# Side-chain preferences of a minibinder against spore protease YyaC

The target is spore protease YyaC from Paenibacillus protaetiae.

Target sequence: MLHEVIEKVKTDQNGLFAFLELIADGYPDRSAVAFLCIGTDRSTGDSYGPLVGMMLKERGWPNVVGTLEQPCDALSYETAVHSLANAGVIIAVDACLGKPGSTGKYICTPGALKPGEATKAGLPSAGHYSIAGIVGENGPKPYWVLQTASLYQVLQMAKLTADAIERAWGAQPFAAQRETKFQWL

Starting binder sequence: MTEEEEELFAIYLQSIRDMWASQGRAELFDEKVKDPKFMEKIKSAFQAYLNGEDVMISQYGGPFYAFR

The two are predicted to dock like this:
């Protein structure tokens, strides 16, 4: 089921969960959901996507592209997008430099990432939904902001994202842990 | 761009060059800025900054902005 009322929002972790919950309502089977986590391990700020991807893989998500070990970067992007062509829904995850005071928030968008759009690079669109973590403030020294973003902040943001994803699909036996019936008398 | 915006852009551009120089890549940067497509990436990011816009890293490209 699709939600025509899902709108772009800048939010905290609670709104991130609500956004993901709406997607999970339409795609409750985790095997139909793929995460495309874009970024590198070359800076703290640009590691948000790969950190989310790494955490999701460690938690057993079946369709994840982009980790710290194998980042989804400019060289691998098109192959990664094509590898996910059979997914029921693709959720893209990217980093963002935002307005003052917005570091630590998320931009959740019902729509694909359009990599290279501002420079007309001609790259294919990615995802049906996207999450951008605001890892720092845009400003007069954007390269320095990205390179010097707080690792602790980015790790916390990635953890909160992975937790929100797990919660949104939490009715699934993802962790494979079940209480046995003999404990319930 | 206005004359004031061109002055701000020169400062913005110099700050990027300083980052490349800190990594030993000042000469490579000087060659790359001769490419209009490279400069357009920087100008687009600068315009987003002036407009108070959020900057999606994958949207703008460049050695430290794009798919890397």
């Amino acid at each position: 089921m699709l939600h025509e009322v899902i709108e772009k929002v800048k939010t905290d972790q609670n709104g991130l969960f609500a956004f993901l919950e709406l997607i999970a309502d339409g795609y409750p089977d985790r095997s139909a959901v793929a995460f495309l986590c874009i970024g590198t391990d070359r800076s703290t700020g640009d590691s948000y996507g790969p950190l989310v991807g790494m955490m999701l893989k460690e938690r057993g998500w079946p369709n994840v592209v982009g980790t710290l070990e194998q980042p989804c970067d400019a060289l691998s992007y098109e192959t990664a997008v094509h590898s996910l062509a059979n997914a029921g829904v693709i959720i893209a995850v990217d980093a963002c430099l935002g307005k003052p005071g917005s570091t630590g928030k998320y931009i959740c968008t019902p729509g694909a990432l359009k990599p290279g759009e501002a420079t007309k690079a001609g790259l294919p669109s990615a995802g049906h939904y996207s999450i951008a973590g605001i890892v720092g403030e845009n400003g007069p020294k954007p390269y320095w902001v990205l390179q010097t973003a707080s690792l602790y902040q980015v790790l916390q943001m990635a953890k909160l994202t992975a937790d929100a994803i797990e919660r949104a699909w939490g009715a699934q036996p993802f962790a494979a842990q079940r209480e046995t019936k003999f404990q319930w008398l | 761009m206005t004359e004031e915006e061109e002055e701000l852009f020169a400062i913005y551009l110099q700050s990027i060059r300083d980052m490349w120089a800190s990594q030993g890549r000042a000469e490579l940067f000087d060659e790359k800025v001769k490419d209009p497509k490279f400069m357009e990436k920087i100008k687009s990011a600068f315009q987003a900054y002036l407009n108070g816009e959020d900057v999606m890293i994958s949207q703008y490209g460049g050695p430290f902005y794009a798919f890397r």

All structures and binding outcomes here are predictions from modelled interfaces, not measurements.

## The binder's C-terminal loop

The first step, F64L, replaces a binder loop residue that packs against target Tyr143. The mutation is predicted to be tolerated, and the starting design remains the current lead, the reference for each comparison. Leucine keeps the contact, suggesting that it needs no aromatic ring, although binder Arg68 loses its salt bridge to target Asp46.

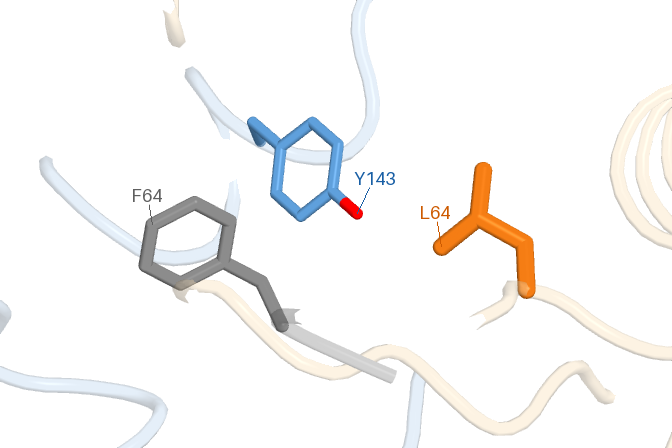
F64L beside target Tyr143, with the old side chain gray, the new one orange and target residues blue. Each close-up shows one of several predicted models, with close polar atoms joined by dashes; the text goes by what most predictions agree on, which may be fewer bonds.

A66N alters a nearby alanine with no stable target contact. Predicted affinity is essentially unchanged, so alanine stays. The pose shifts and asparagine reaches target Arg42, while binder Arg68 trades target Thr40 and Asp46 for Pro71. These gains and losses may cancel.

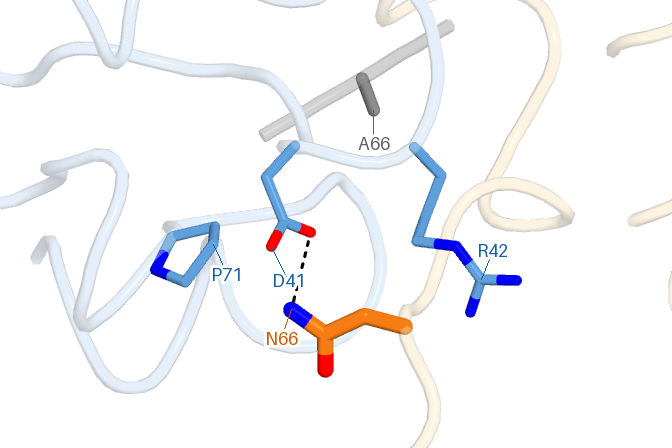
A66N with target Asp41, Arg42 and Pro71.

## The loop near target Lys99, and position 65

E53Y replaces a binder glutamate that only grazes target Leu97 and Asn138. Predicted affinity falls, and the mutation is dropped. The model cannot place this variant reliably, so contacts offer no explanation.

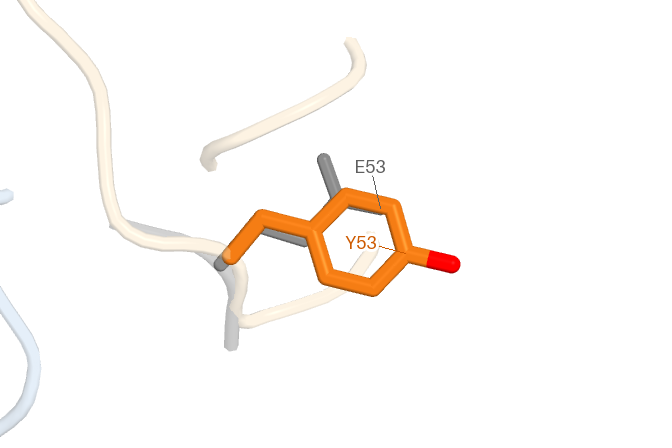
E53Y, with no target residue close enough to be drawn.

D54I removes a binder aspartate that forms a salt bridge with target Lys10, hydrogen-bonds to the Lys99 backbone and packs against Cys96, Gly98 and Ile107. The predicted effect is negative, and aspartate is retained. Again the binding mode is uncertain, but isoleucine can supply neither polar side-chain interaction, a plausible cause.

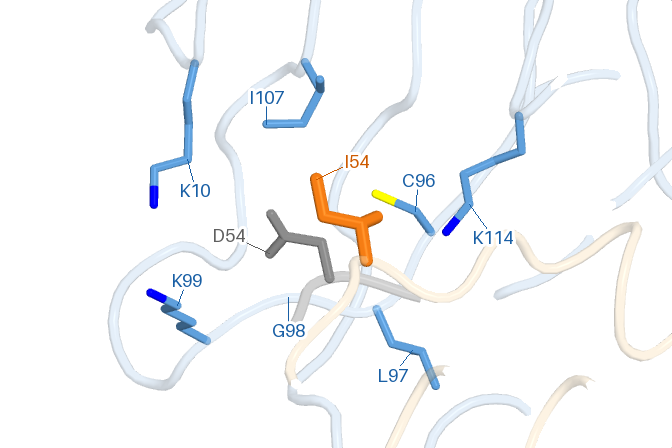
D54I with target Lys10, Cys96, Leu97, Gly98, Lys99, Ile107 and Lys114.

Farther along the binder, Y65E replaces a tyrosine resting against target Tyr143. This is predicted to be tolerated but is not adopted. Glutamate merely brushes target Ala74, and binder Met56 loses contact with target Cys96. The tyrosine's packing appears to contribute little.

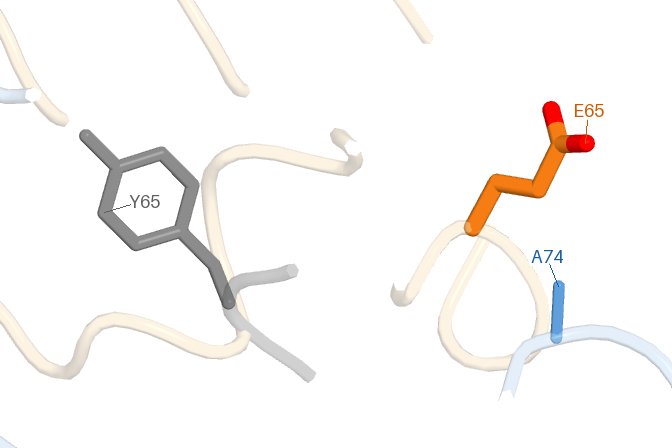
Y65E near target Ala74.

E53D shortens the binder glutamate lying just within reach of target Leu97 and Asn138. Predicted affinity holds steady, and the current lead stands. Aspartate makes the same marginal contacts, so the shared negative charge may matter more than length.

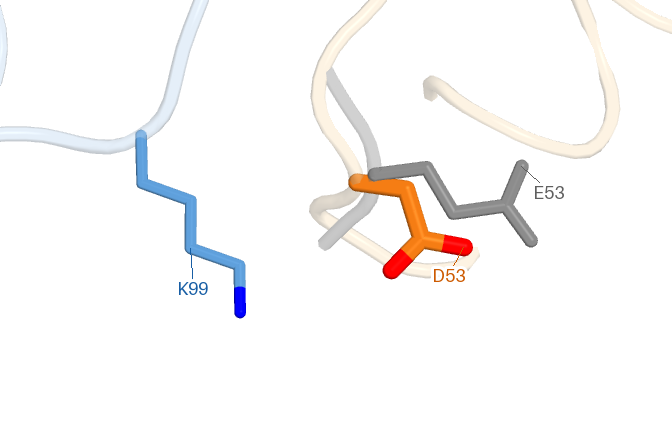
E53D near target Lys99.

## The first helix

S15D changes a serine in the binder's first helix that hydrogen-bonds to the backbone of target Pro140 and packs against Lys141. Predicted affinity rises, and this variant becomes the current lead. In a shifted pose, aspartate packs along target Lys141, Pro142 and Tyr143 and hydrogen-bonds to the backbone of Tyr143 and Trp144. These residues lie at the start of a target helix, where free backbone NH groups suit a carboxylate, so helix capping is a likely explanation. Binder Ile11, Ser22 and Glu53 also gain contacts, while Asp54 and Arg68 lose some packing.

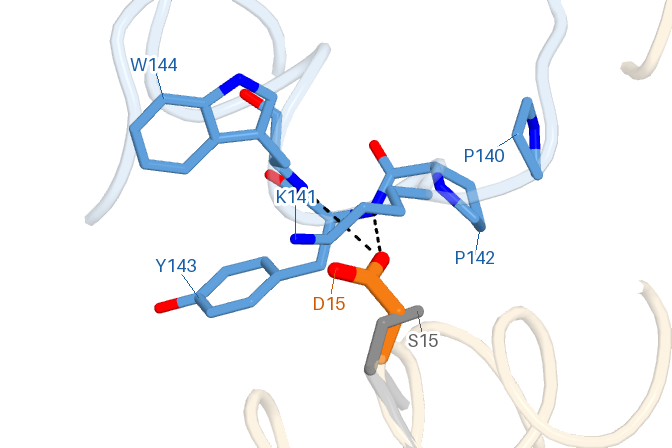
S15D with target Pro140, Lys141, Pro142, Tyr143 and Trp144.

Two turns along, S22R replaces the binder serine that now hydrogen-bonds to target Tyr143. The predicted effect is neutral, and serine stays. Arginine bonds to target Gln147 instead, apparently an even exchange, and binder Ser58 gains a backbone hydrogen bond to target Gly116.

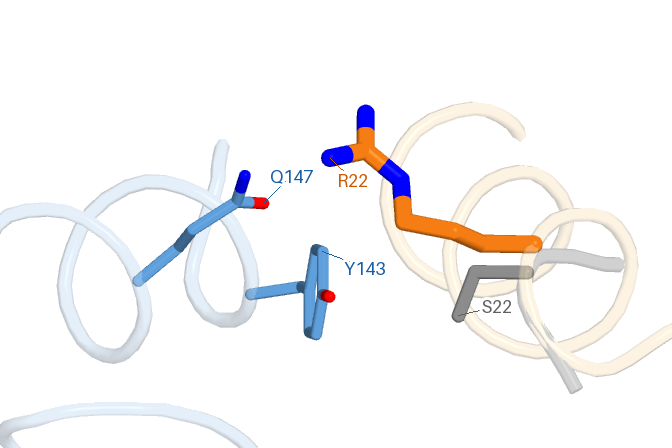
S22R with target Tyr143 and Gln147.

## The third helix and the loop that follows

G52Y puts a large ring on a binder loop glycine that scarcely reaches target Lys99. The mutation is predicted to be damaging and is discarded. Tyrosine makes the same faint contact, so the interface does not explain the loss. The loop may need a backbone conformation that glycine adopts more easily.

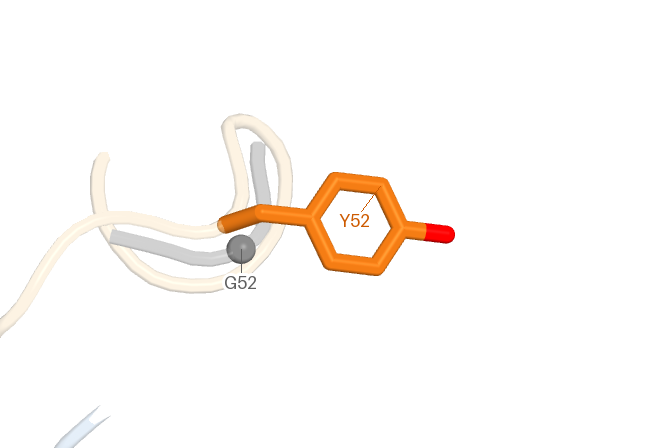
G52Y, with no target residue close enough to be drawn.

Y49F removes the hydroxyl from a tyrosine in the binder's third helix that lies against target Asn138, Gly139 and Pro140. It is predicted to be tolerated, leaving the current lead in place. Phenylalanine preserves this packing, which suggests that the ring does the work.

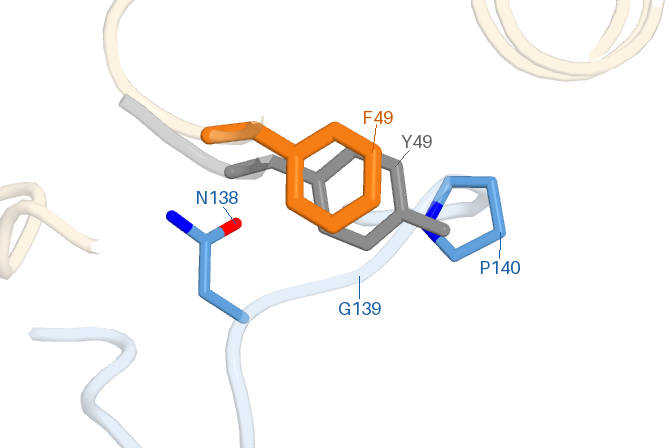
Y49F with target Asn138, Gly139 and Pro140.

Y49R substitutes a flexible, charged side chain for the same ring on that target loop. Predicted affinity decreases, so tyrosine is kept. Arginine touches only target Asn138, and binder Tyr12 also loses target Pro140. A flat ring probably covers the glycine and proline better.

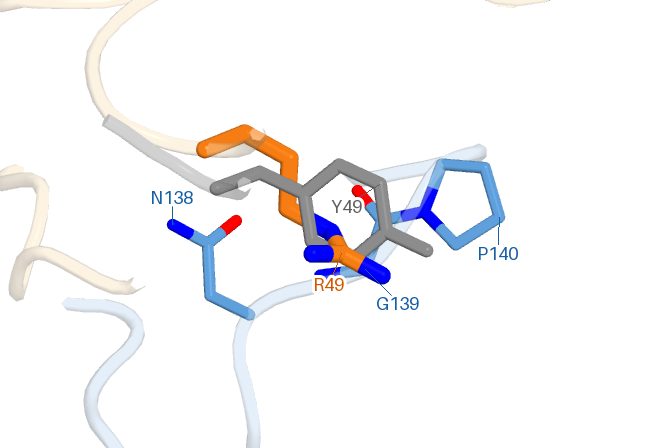
Y49R with target Asn138, Gly139 and Pro140.

E53T revisits binder Glu53, which in the current lead makes a backbone hydrogen bond to target Asn138. The predicted effect is negative, and the mutation is set aside. The pose shifts, the bond disappears, and threonine only skims target Lys99 and Asn138. With aspartate tolerated and both uncharged replacements unfavorable, this position may prefer an acid, perhaps because target Lys99 is nearby, although no salt bridge is seen.

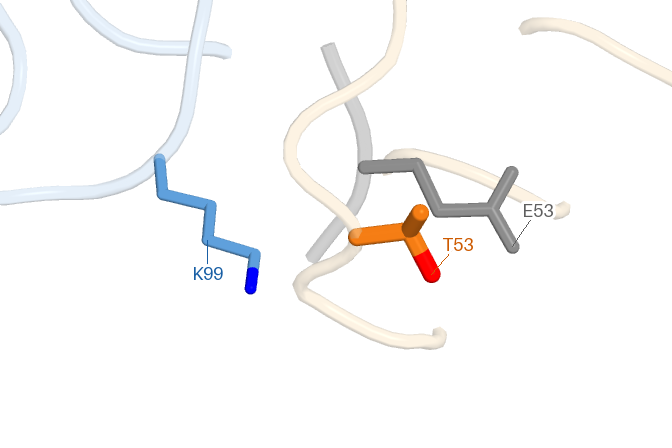
E53T near target Lys99.

## Positions 65 and 41

Y65Q replaces binder Tyr65, which by now packs against target Asp73 and Ala74. The mutation is predicted to be advantageous and joins S15D in the current lead. Glutamine has no persistent target contact, the pose shifts, and binder Val55 loses its packing against target Asn138, so contacts do not account for the gain. Glutamate was neutral here, but it was tested before S15D, so the difference cannot be assigned to charge alone.

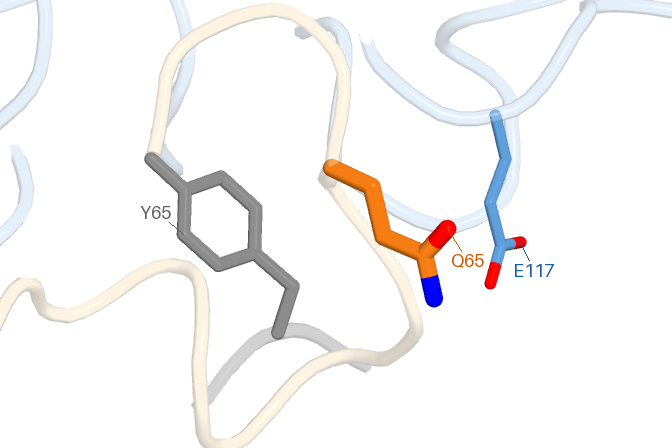
Y65Q near target Glu117.

K41R exchanges one basic residue for another in the binder's third helix, where lysine has no stable contact with the target. Predicted affinity increases, and the mutation is carried forward. Arginine makes no lasting contact either, and binder Ser58 loses a backbone hydrogen bond to target Asp94. The interface leaves the benefit unexplained, though an effect on the binder's own fold is possible.

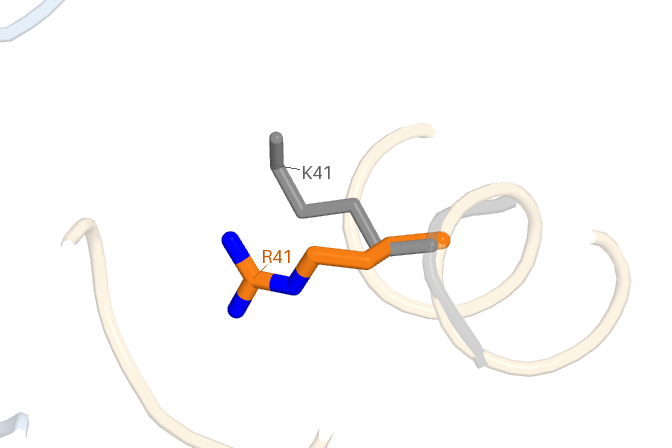
K41R, with no target residue close enough to be drawn.

## Hydrophobic contacts with the target's strands

F67I alters a phenylalanine near the binder's C-terminus that, in the current lead, packs against target Leu36, Tyr77, Ala92 and His128. Predicted affinity falls sharply, and phenylalanine is retained. Isoleucine holds none of these contacts and the pose shifts. Binder Leu8, Asp18 and Ser22 lose interactions, while Ile16, Val55 and Arg68 gain some. The large ring probably anchors the tail in a largely hydrophobic pocket that a shorter, branched side chain cannot fill.

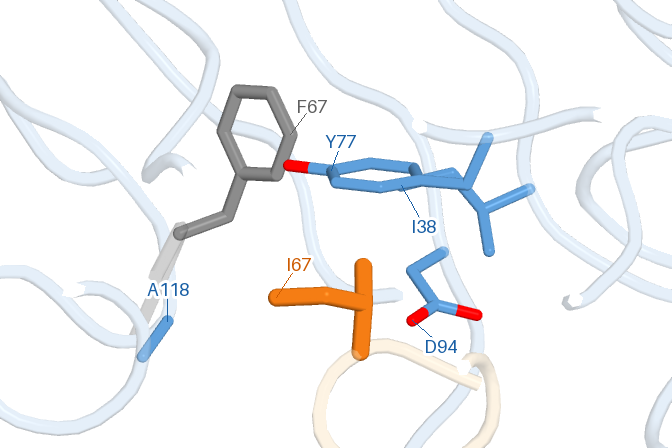
F67I with target Ile38, Tyr77, Asp94 and Ala118.

I57M replaces a binder isoleucine that pairs backbone to backbone with target Ala95 and packs against Ala95, Cys96, Leu97 and Leu146. It is predicted to be damaging and is not kept. Methionine preserves the pairing but loses Cys96. As the pose shifts, binder Asp18 and Ser22 lose their packing against target Tyr143, despite gains at binder Ser58 and Arg68. Isoleucine's β-branched shape, which favors an extended backbone, may fit this site better.

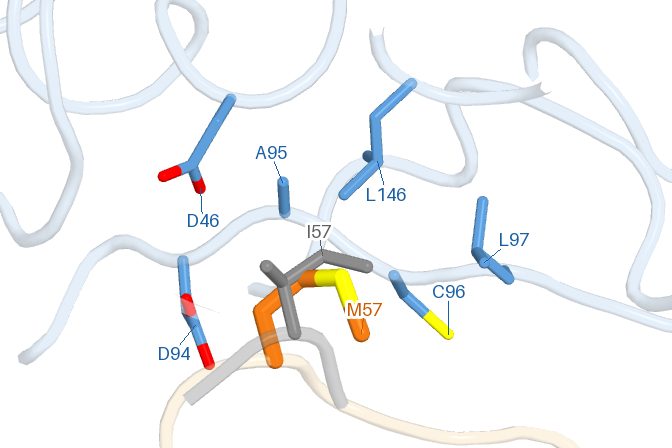
I57M with target Asp46, Asp94, Ala95, Cys96, Leu97 and Leu146.

V55I enlarges a binder valine whose backbone hydrogen-bonds to that of target Leu97. Predicted affinity decreases, and valine stays. Isoleucine keeps the bond and adds packing against target Asn138, but the pose shifts. Binder Ser58 and Gln65 gain contacts, whereas binder Ile57 loses target Cys96 and binder Phe67 loses target Tyr77. The extra bulk may unseat these more valuable side chains.

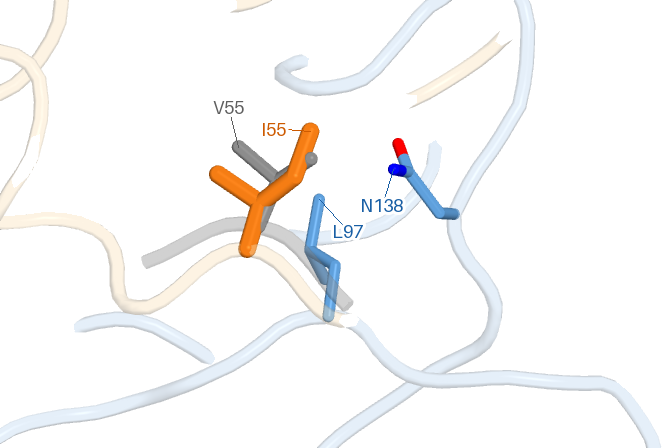
V55I with target Leu97 and Asn138.

## What the target favors

The best design carries S15D, K41R and Y65Q. Its predicted affinity is far higher than that of the starting binder, and its interface is modelled with confidence.

Final binder sequence: MTEEEEELFAIYLQDIRDMWASQGRAELFDEKVKDPKFMERIKSAFQAYLNGEDVMISQYGGPFQAFR

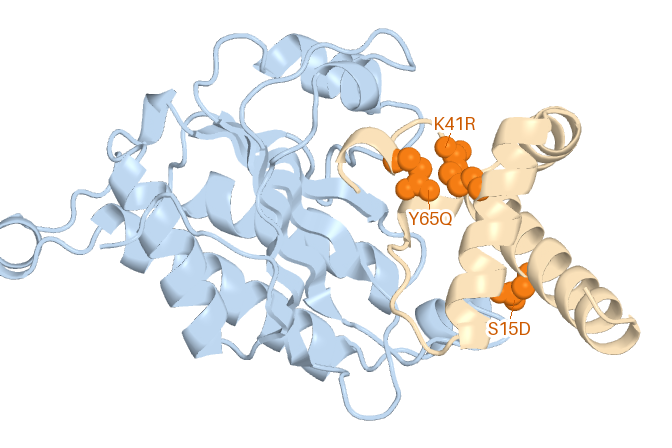
The final complex, with the target pale blue, the binder pale orange and side chains that differ from the start as orange spheres.

The predictions favor a binder that holds three areas. At the target loop and helix spanning Asn138 to Trp144, they favor aspartate at binder position 15, bonded to the helix backbone, and an aromatic ring, either tyrosine or phenylalanine, at position 49. Along target Ala95 to Lys99, they favor backbone pairing through binder Val55 and Ile57, with Asp54 reaching target Lys10, an acid at binder position 53 and glycine at 52. In the pocket around target Leu36 and Tyr77, they strongly favor binder Phe67 over isoleucine.

Binder Gln65 and Arg41 are also preferred, for reasons the contacts do not reveal, and positions 22, 64 and 66 accept the substitutions tried. The predictions argue against removing the acids at binder positions 53 and 54, replacing the rings at 49 and 67 with nonaromatic side chains, or adding bulk or length at 52, 55 and 57, where even a conservative mutation can lower predicted affinity.